A methionine on a strand of a bacterial nitroreductase lies within the site targeted here, which also offers aromatic side chains, polar loops and part of a helix. The binder is a 77-residue miniprotein. All structures and changes in binding described here are computed, and none has been checked by experiment.

Target sequence: MSATNSTPPSMHEWQQQHLQRYLRSGGTDGHFFDFGPINDEGYQPICLIKHVGRKTGRTLVVPLIYGMVEGEIAIVASKGGSPTHPAWYLNIAAASEVEVQVATQAFRATWREPVDAERQRIWGQMVAIYPPYADYQESTDRLIPLVLMKPVAAISVFEEADLDR

Starting binder: MRERRLRRIIKIVLNQLKFFNNEADIKLYAEAVYYFFKSKGFDDKDFNELLEIVEEKFGKKAKLILYKSVRRVKERR

A model of the two together, with the target as the first chain:
């Protein structure tokens, strides 16, 4: 990979460094990330999502706050309250499966989008984990989607080499 | 001090564990908790303090699942 500034378009330097620590350690570092310096929310649990860019065909890895819901892994397509969905959400929606890593365990997973009362309940849990989600919802007209991932098979943890594929 | 650091780490773990409502959730999370403790320089004695508090707040089943899951992680190393 190029030695020039290769920060993905939507990643700040601290996000890139965090992703690198998570990948290089095989998940023994990076799962709990301290948002304290950024927004006073403290440590949050982070998973990694590996998916294929629907336009480019490139392999992409994104670190996301997650919650556990009855054996499924919940993530939030908030993009900080942006009026458009994050690329990873659109990429996942274009595929039948997604790959997810939680600390040192990685899985191939199916996905679904909870709706109505189920969505409302899980949204409440995600806001309780990370209160800024409520502010993000207020700052956009789009209903911020949730994605639930159900592990179906264990796979090898993600590696830095997986980027740029 | 070390004791204040330990209490802070335990609080972080408990704040998220309160949302877990089945064995699979705890099993997945347990491995992350183990490495978090190790990364902060805490040992098995410190982890046992977490287990005691988990039993008090969430019951014996939650404690046992967490304990067994971490033991399996240690045995795989």
């Amino acid at each position: 990979m190029s030695a020039t500034n290769s920060t993905p378009p939507s990643m700040h330097e601290w996000q890139q460094q965090h992703l690198q620590r998570y990948l290089r350690s095989g998940g023994t570092d990076g799962h709990f990330f301290d948002f304290g310096p950024i927004n006073d929310e403290g440590y949050q649990p982070i998973c990694l999502i590996k998916h294929v860019g629907r336009k480019t065909g490139r392999t992409l890895v994104v670190p996301l706050i997650y919650g556990m819901v009855e054996g499924e892994i919940a993530i939030v397509a908030s993009k900080g309250g942006s009026p458009t969905h994050p690329a990873w959400y659109l990429n996942i929606a274009a595929a039948s499966e997604v790959e997810v890593q939680v600390a040192t365990q990685a899985f191939r997973a199916t996905w679904r989008e909870p709706v109505d009362a189920e969505r409302q309940r899980i949204w409440g849990q995600m806001v309780a984990i990370y209160p800024p989600y409520a502010d993000y919802q207020e700052s956009t007209d789009r209903l911020i989607p949730l994605v639930l991932m159900k592990p179906v098979a264990a796979i090898s943890v993600f590696e830095e080499a997986d980027l740029d594929r | 001090m070390r004791e204040r650091r330990l209490r802070r780490i335990i609080k972080i773990v408990l704040n998220q564990l309160k949302f877990f409502n089945n064995e699979a959730d705890i099993k997945l999370y347990a491995e992350a908790v183990y490495y978090f403790f190790k990364s902060k320089g805490f040992d098995d004695k410190d982890f046992n303090e977490l287990l005691e508090i988990v039993e008090e707040k969430f019951g014996k089943k939650a404690k046992l699942i967490l304990y067994k899951s971490v033991r399996r992680v240690k045995e795989r190393r």

That methionine, target M68, initially meets binder F20, D25 and L28. The binder uses its first two helices and the loop between them. All mutations are in the binder, and each variant is compared with the parent sequence, meaning the best design so far.

## S39N and K40L

Problem: What happens when S39N and K40L alter adjacent positions in helix 2?

Solution: The variant is a better predicted binder and becomes the parent sequence. S39 had no stable partner, whereas the longer N39 hydrogen-bonds to the backbone of target T28. L40 gives up lysine's hydrogen bond to target Y43 and only grazes that ring, which binder I9 now meets. The new backbone bond may help, but neither mutation is tested alone.

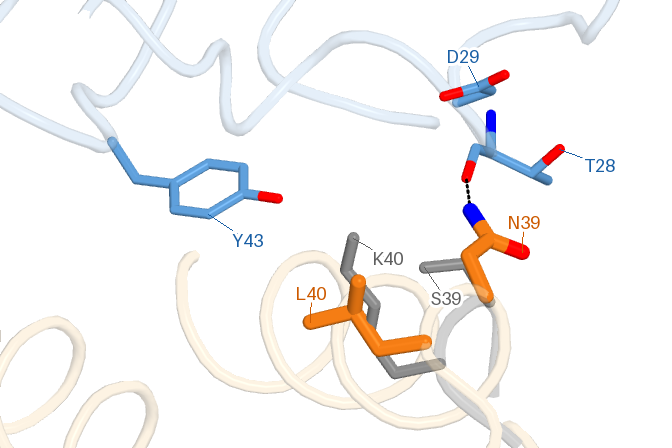
K40L and S39N are shown with old side chains in gray, new ones in orange, and target T28, D29 and Y43 in blue. Dashes in these pictures mark polar contacts in a single prediction; the text follows the consensus of the predictions, so the two can differ.

## A32I and N39S

Problem: How does helix 2 respond to A32I combined with the reversal N39S?

Solution: This variant underperforms in silico. I32 extends alanine's contact with target H31 to F32 and A103, but binder D25 and L28 lose target M68, and L28 also loses target F107. S39 forfeits the bond to target T28. Crowding by the branched isoleucine, the missing bond, or both could be responsible.

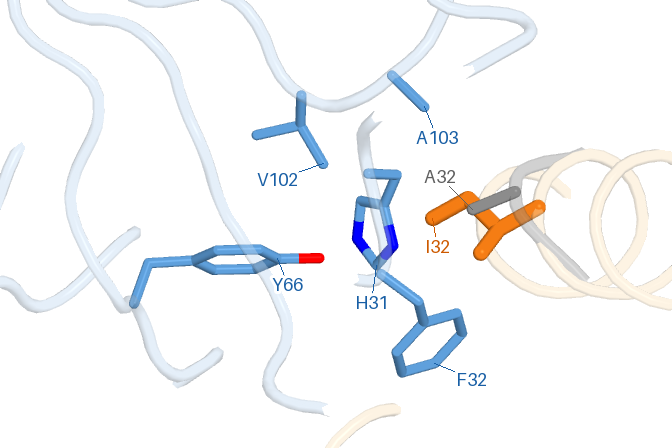
A32I is shown among target H31, F32, Y66, V102 and A103.

## F20M and D25F

Problem: What follows from F20M in the connecting loop and D25F in helix 2?

Solution: Predicted binding is about the same, so the parent sequence stays. M20 still rests against target M68. F25 spreads across target M68, G71, E72, I73 and P151 but lacks aspartate's hydrogen bond to the G71 backbone. Binder N15 and Q16 gain bonds to the target backbone, while binder L28 leaves M68. These gains and losses may cancel.

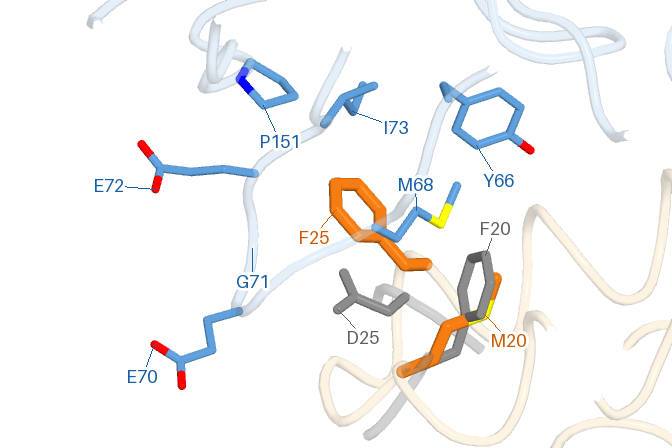
D25F and F20M appear beside target M68, G71, E72, I73 and P151.

## Y35D and E56K

Problem: How does a variant with Y35D in helix 2 and E56K in helix 3 fare?

Solution: It is predicted to bind worse. Y35 spans target T28 and T104, but the short, charged D35 reaches only T28. Binder position 56 has no lasting target contact with either side chain, so losing the tyrosine's reach is the likelier cause.

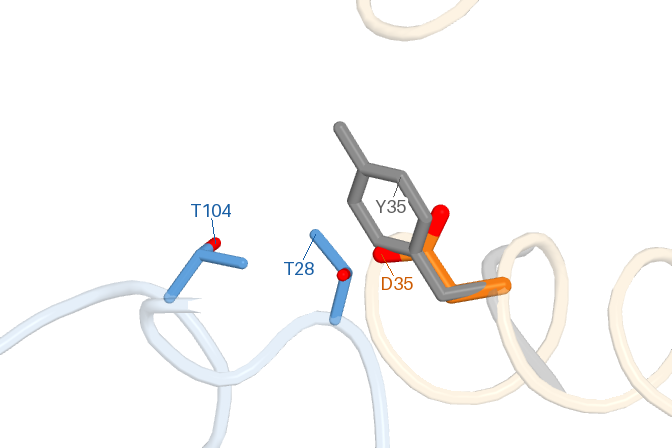
Y35D is drawn with target T28 and T104.

## K27E and F36L

Problem: Helix 2 receives K27E and F36L. What is the effect?

Solution: The pair is predicted to destabilize the complex greatly. K27 only brushed target Q105, and E27 has no regular partner. L36 keeps phenylalanine's neighbors, target F32 and Y43, while binder Y35 loses target T104. Leucine may fit those aromatic residues less well than a flat ring does, although the charge reversal could also matter.

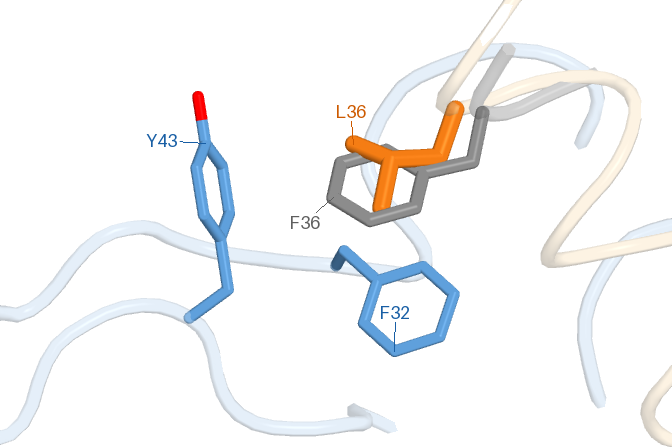
F36L is shown next to target F32 and Y43.

## D25L and Y35T

Problem: What do D25L and Y35T, both in helix 2, do together?

Solution: They make a far poorer predicted binder. L25 touches target M68, G71 and E72 without the hydrogen bond to G71. T35 retains target T28 but not T104, which also loses its bond from binder E31. Binder L28 leaves target M68. New bonds from binder N15 and Q16 to the target backbone apparently cannot compensate.

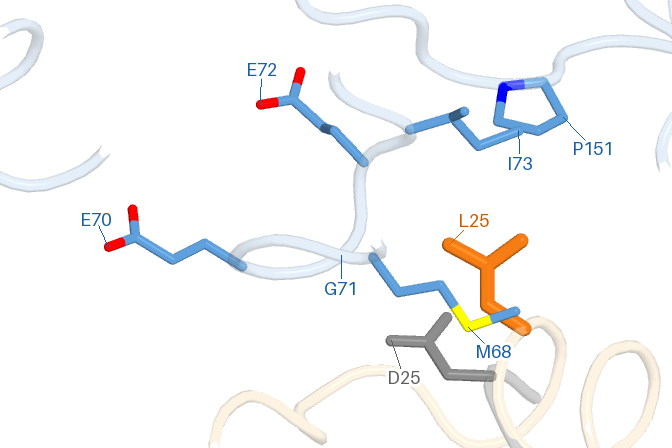
D25L appears with target M68, G71, E72 and their neighbors.

## D25Q and F36L

Problem: What results when F36L is paired with D25Q in the same helix?

Solution: The variant is predicted to bind much worse. Q25 stays against target M68 but drops the bond to target G71, and binder L28 loses target M68 and F107. L36 again meets target F32 and Y43, and again binder Y35 parts from target T104. The repetition casts suspicion on F36L without isolating it.

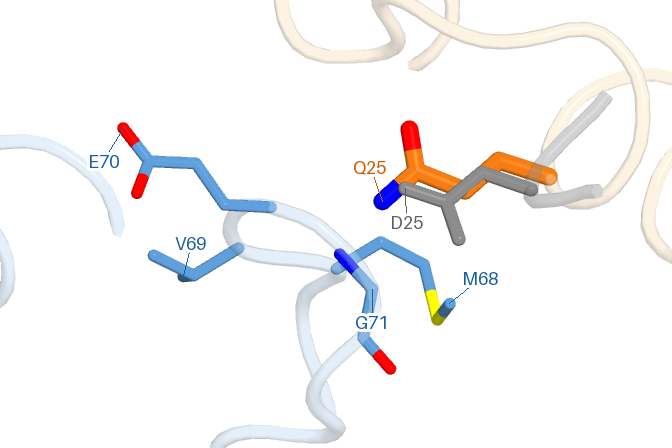
D25Q is shown alongside target M68, V69, E70 and G71.

## Q16H and E31Q

Problem: How do Q16H in helix 1 and E31Q in helix 2 affect the design?

Solution: It performs about equally in silico, and neither mutation is kept. H16 lies against target P45, as glutamine did. E31 hydrogen-bonded to target T104 and Q105, whereas Q31 bonds to T104 and the backbone of V102 and T104 while still touching Q105. An amide can donate hydrogen bonds as well as accept them, but the rearrangement brings no evident net gain.

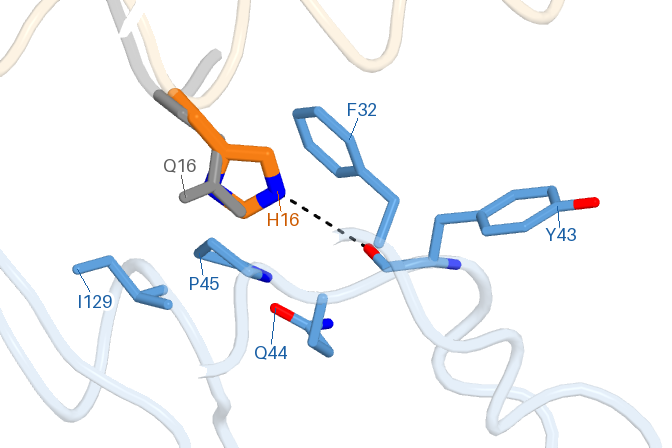
Q16H is drawn near target F32, Y43, Q44, P45 and I129.

## Y29F and A32G

Problem: Y29F removes a hydroxyl from helix 2, and A32G removes a methyl group. What follows?

Solution: The variant underperforms badly in silico, and the binder shifts position. F29 adds target H31 to tyrosine's contact with target F32. G32 loses alanine's hold on H31 and merely skims target F32 and Y43. Glycine may leave a gap and loosen the helix, though the missing hydroxyl may contribute too.

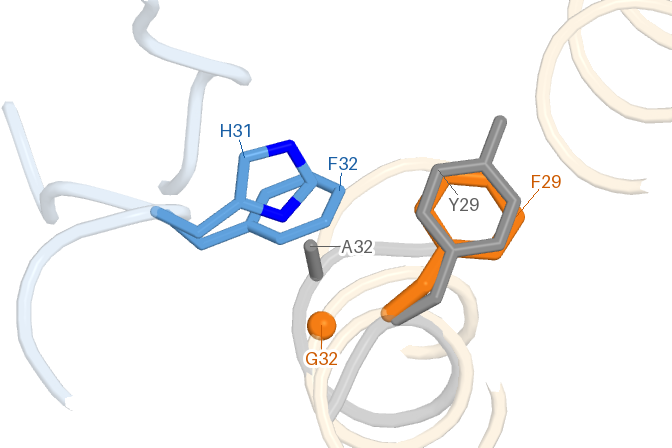
Y29F and A32G are shown by target H31 and F32, with the old binder superimposed on the new pose.

## F19L and D25N

Problem: What is the outcome of F19L in helix 1 with D25N in helix 2?

Solution: These mutations are predicted to destabilize the complex severely. In the parent sequence F19 lies across Q125 and I129 on the target helix, whereas L19 reaches only I129. N25 keeps target M68 but loses the backbone bond to target G71. Either the reduced nonpolar surface or the lost bond could be costly.

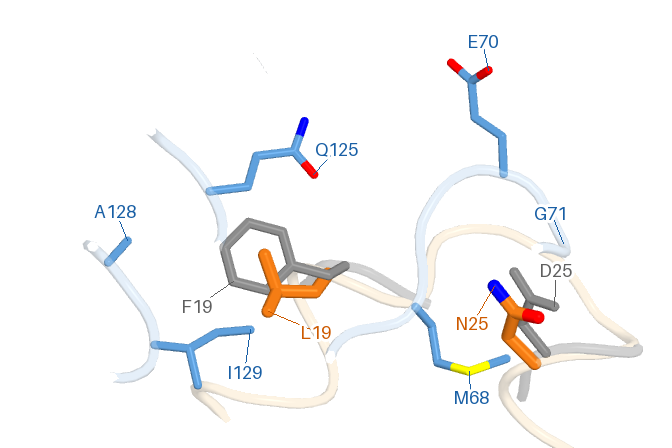
F19L and D25N appear with target M68, G71, Q125, A128 and I129.

## F20I and R77Q

Problem: How do F20I in the connecting loop and R77Q at the C-terminus compare with the parent sequence?

Solution: The variant outperforms it in silico, and both mutations are carried forward. I20 preserves the contact with target M68, which binder Y29 now joins. Binder F19 trades target I129 for A128, and binder E31 settles against target T104. Position 77 has no persistent target contact before or after, so the compact isoleucine plausibly improves the fit, although an effect of the removed charge cannot be excluded.

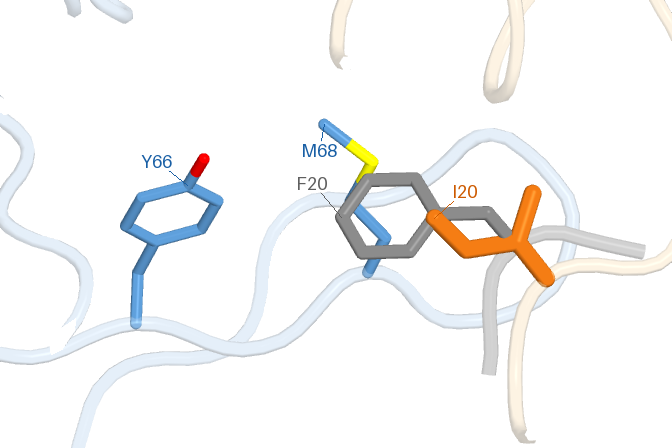
F20I is shown beside target Y66 and M68.

## Q16H and A32G

Problem: What happens when the new parent sequence takes Q16H in helix 1 and A32G in helix 2?

Solution: The result is a far poorer predicted binder. Q16 and A32 previously met target P45 and H31, respectively, but the variant cannot be placed reliably, so no new contacts explain the outcome. Because Q16H was tolerated alongside E31Q, glycine is the stronger suspect.

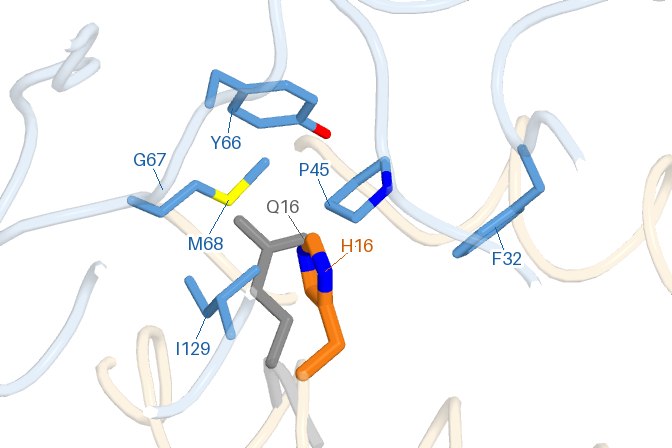
Q16H is shown near target F32, P45, Y66 and I129, with the variant superimposed on the earlier design's pose.

## Q16H and Y29F

Problem: How does Q16H fare with the helix 2 mutation Y29F?

Solution: This combination is predicted to bind worse. H16 keeps target P45 and adds I129. F29 remains against target F32 but loses tyrosine's contact with target M68, suggesting that the hydroxyl-bearing tip helps span those residues.

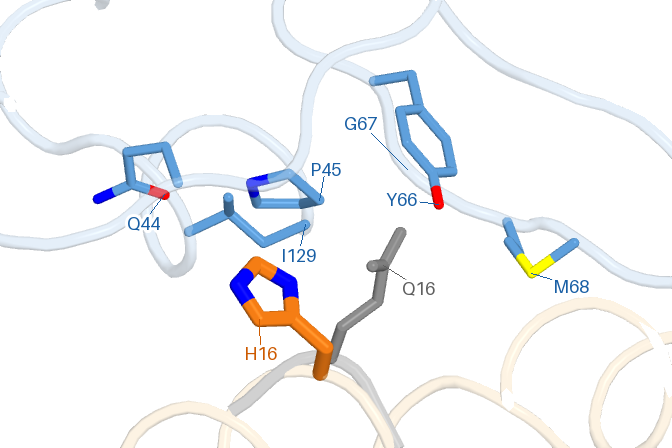
Q16H appears among target P45, Y66, M68 and I129.

## I12V and Q16H

Problem: What if both mutations, I12V and Q16H, fall in helix 1?

Solution: Predicted binding is essentially unchanged, and the parent sequence is retained. The smaller V12 still reaches target F32 and Y43, while H16 again adds target I129 to P45. This tolerance points toward Y29F as the liability in the preceding variant.

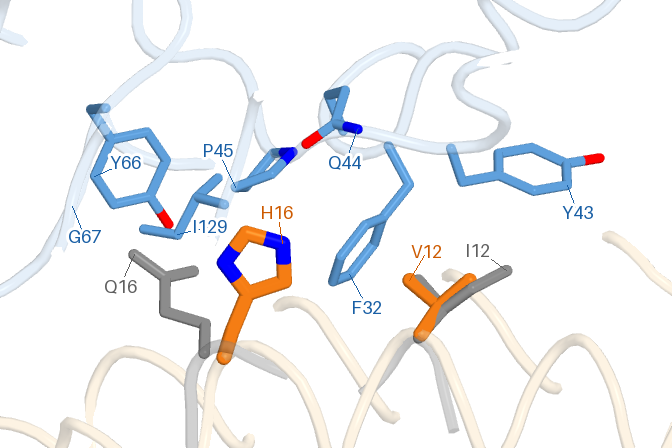
Q16H and I12V are drawn with target F32, Y43, P45 and I129.

## Y29F and A32G revisited

Problem: What do Y29F and A32G do to helix 2 now that the binder carries I20 and Q77?

Solution: They are predicted to destabilize the complex, by a smaller margin than before. F29 keeps target F32 but exchanges M68 for H31. G32 makes only glancing contact with target H31, F32 and A103. The ring's contact with H31 seems an inadequate substitute for alanine's.

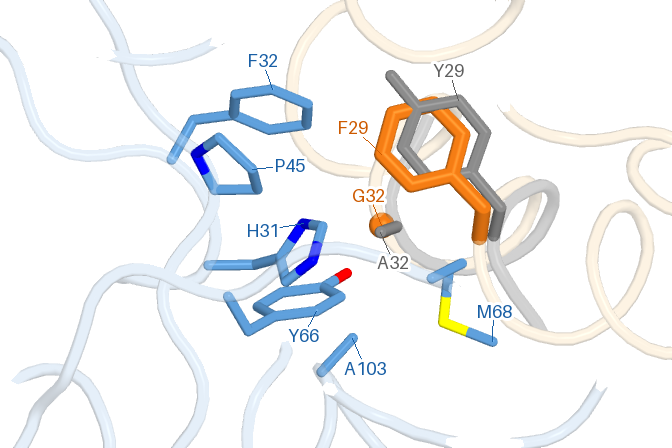
Y29F and A32G are shown with target H31, F32, M68 and A103.

## D25Q and Y29F

Problem: What comes of placing D25Q and Y29F one turn apart in helix 2?

Solution: The variant underperforms in silico. Q25 keeps target M68 and this time hydrogen-bonds to the backbone of target G71 and E72. F29 holds target F32 but once more loses M68. With the G71 bond preserved, Y29F is the more plausible cause, though its effect is not isolated.

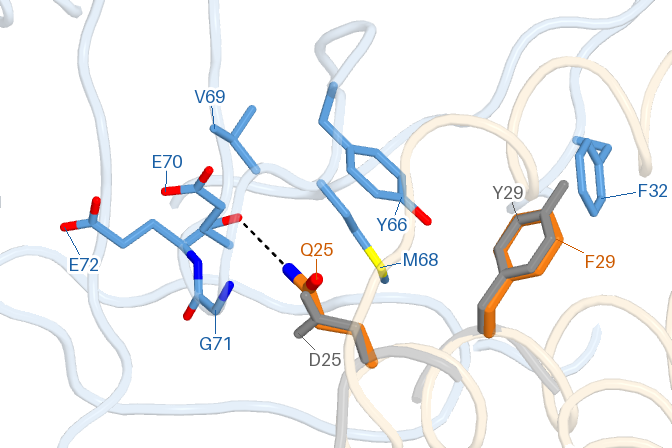
D25Q and Y29F appear beside target F32, M68, G71 and E72.

## The resulting design

The best design overall carries S39N, K40L, F20I and R77Q. It is predicted to bind far better than the starting binder, and its interface is modeled with confidence.

Final sequence: MRERRLRRIIKIVLNQLKFINNEADIKLYAEAVYYFFKNLGFDDKDFNELLEIVEEKFGKKAKLILYKSVRRVKERQ

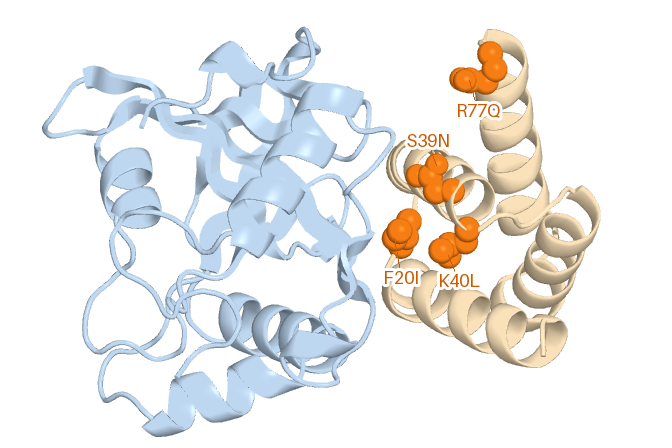
The whole complex shows the target in pale blue and the binder in pale orange, with the side chains changed by F20I, S39N, K40L and R77Q as orange spheres.

## What this target wants

The predictions favor a binder that surrounds target M68 with nonpolar I20 and L28, a tyrosine at 29, and D25, which also bonds to the target G71 backbone. They favor aromatic rings on the binder elsewhere too: F19 against the target helix, Y35 across target T28 and T104, and F36 against target F32 and Y43. Alanine suits binder position 32 beside target H31, while polar side chains at binder positions 31 and 39 supply hydrogen bonds to target T104 and T28, respectively.

Binder positions 12, 16 and 31 appear to tolerate modest changes. Since mutations come in pairs, the cautions are inferences: avoid glycine or isoleucine at binder position 32, phenylalanine at 29, and smaller nonaromatic residues at 19, 35 or 36. No variant replacing D25 improves predicted binding, even when it touches more of the target.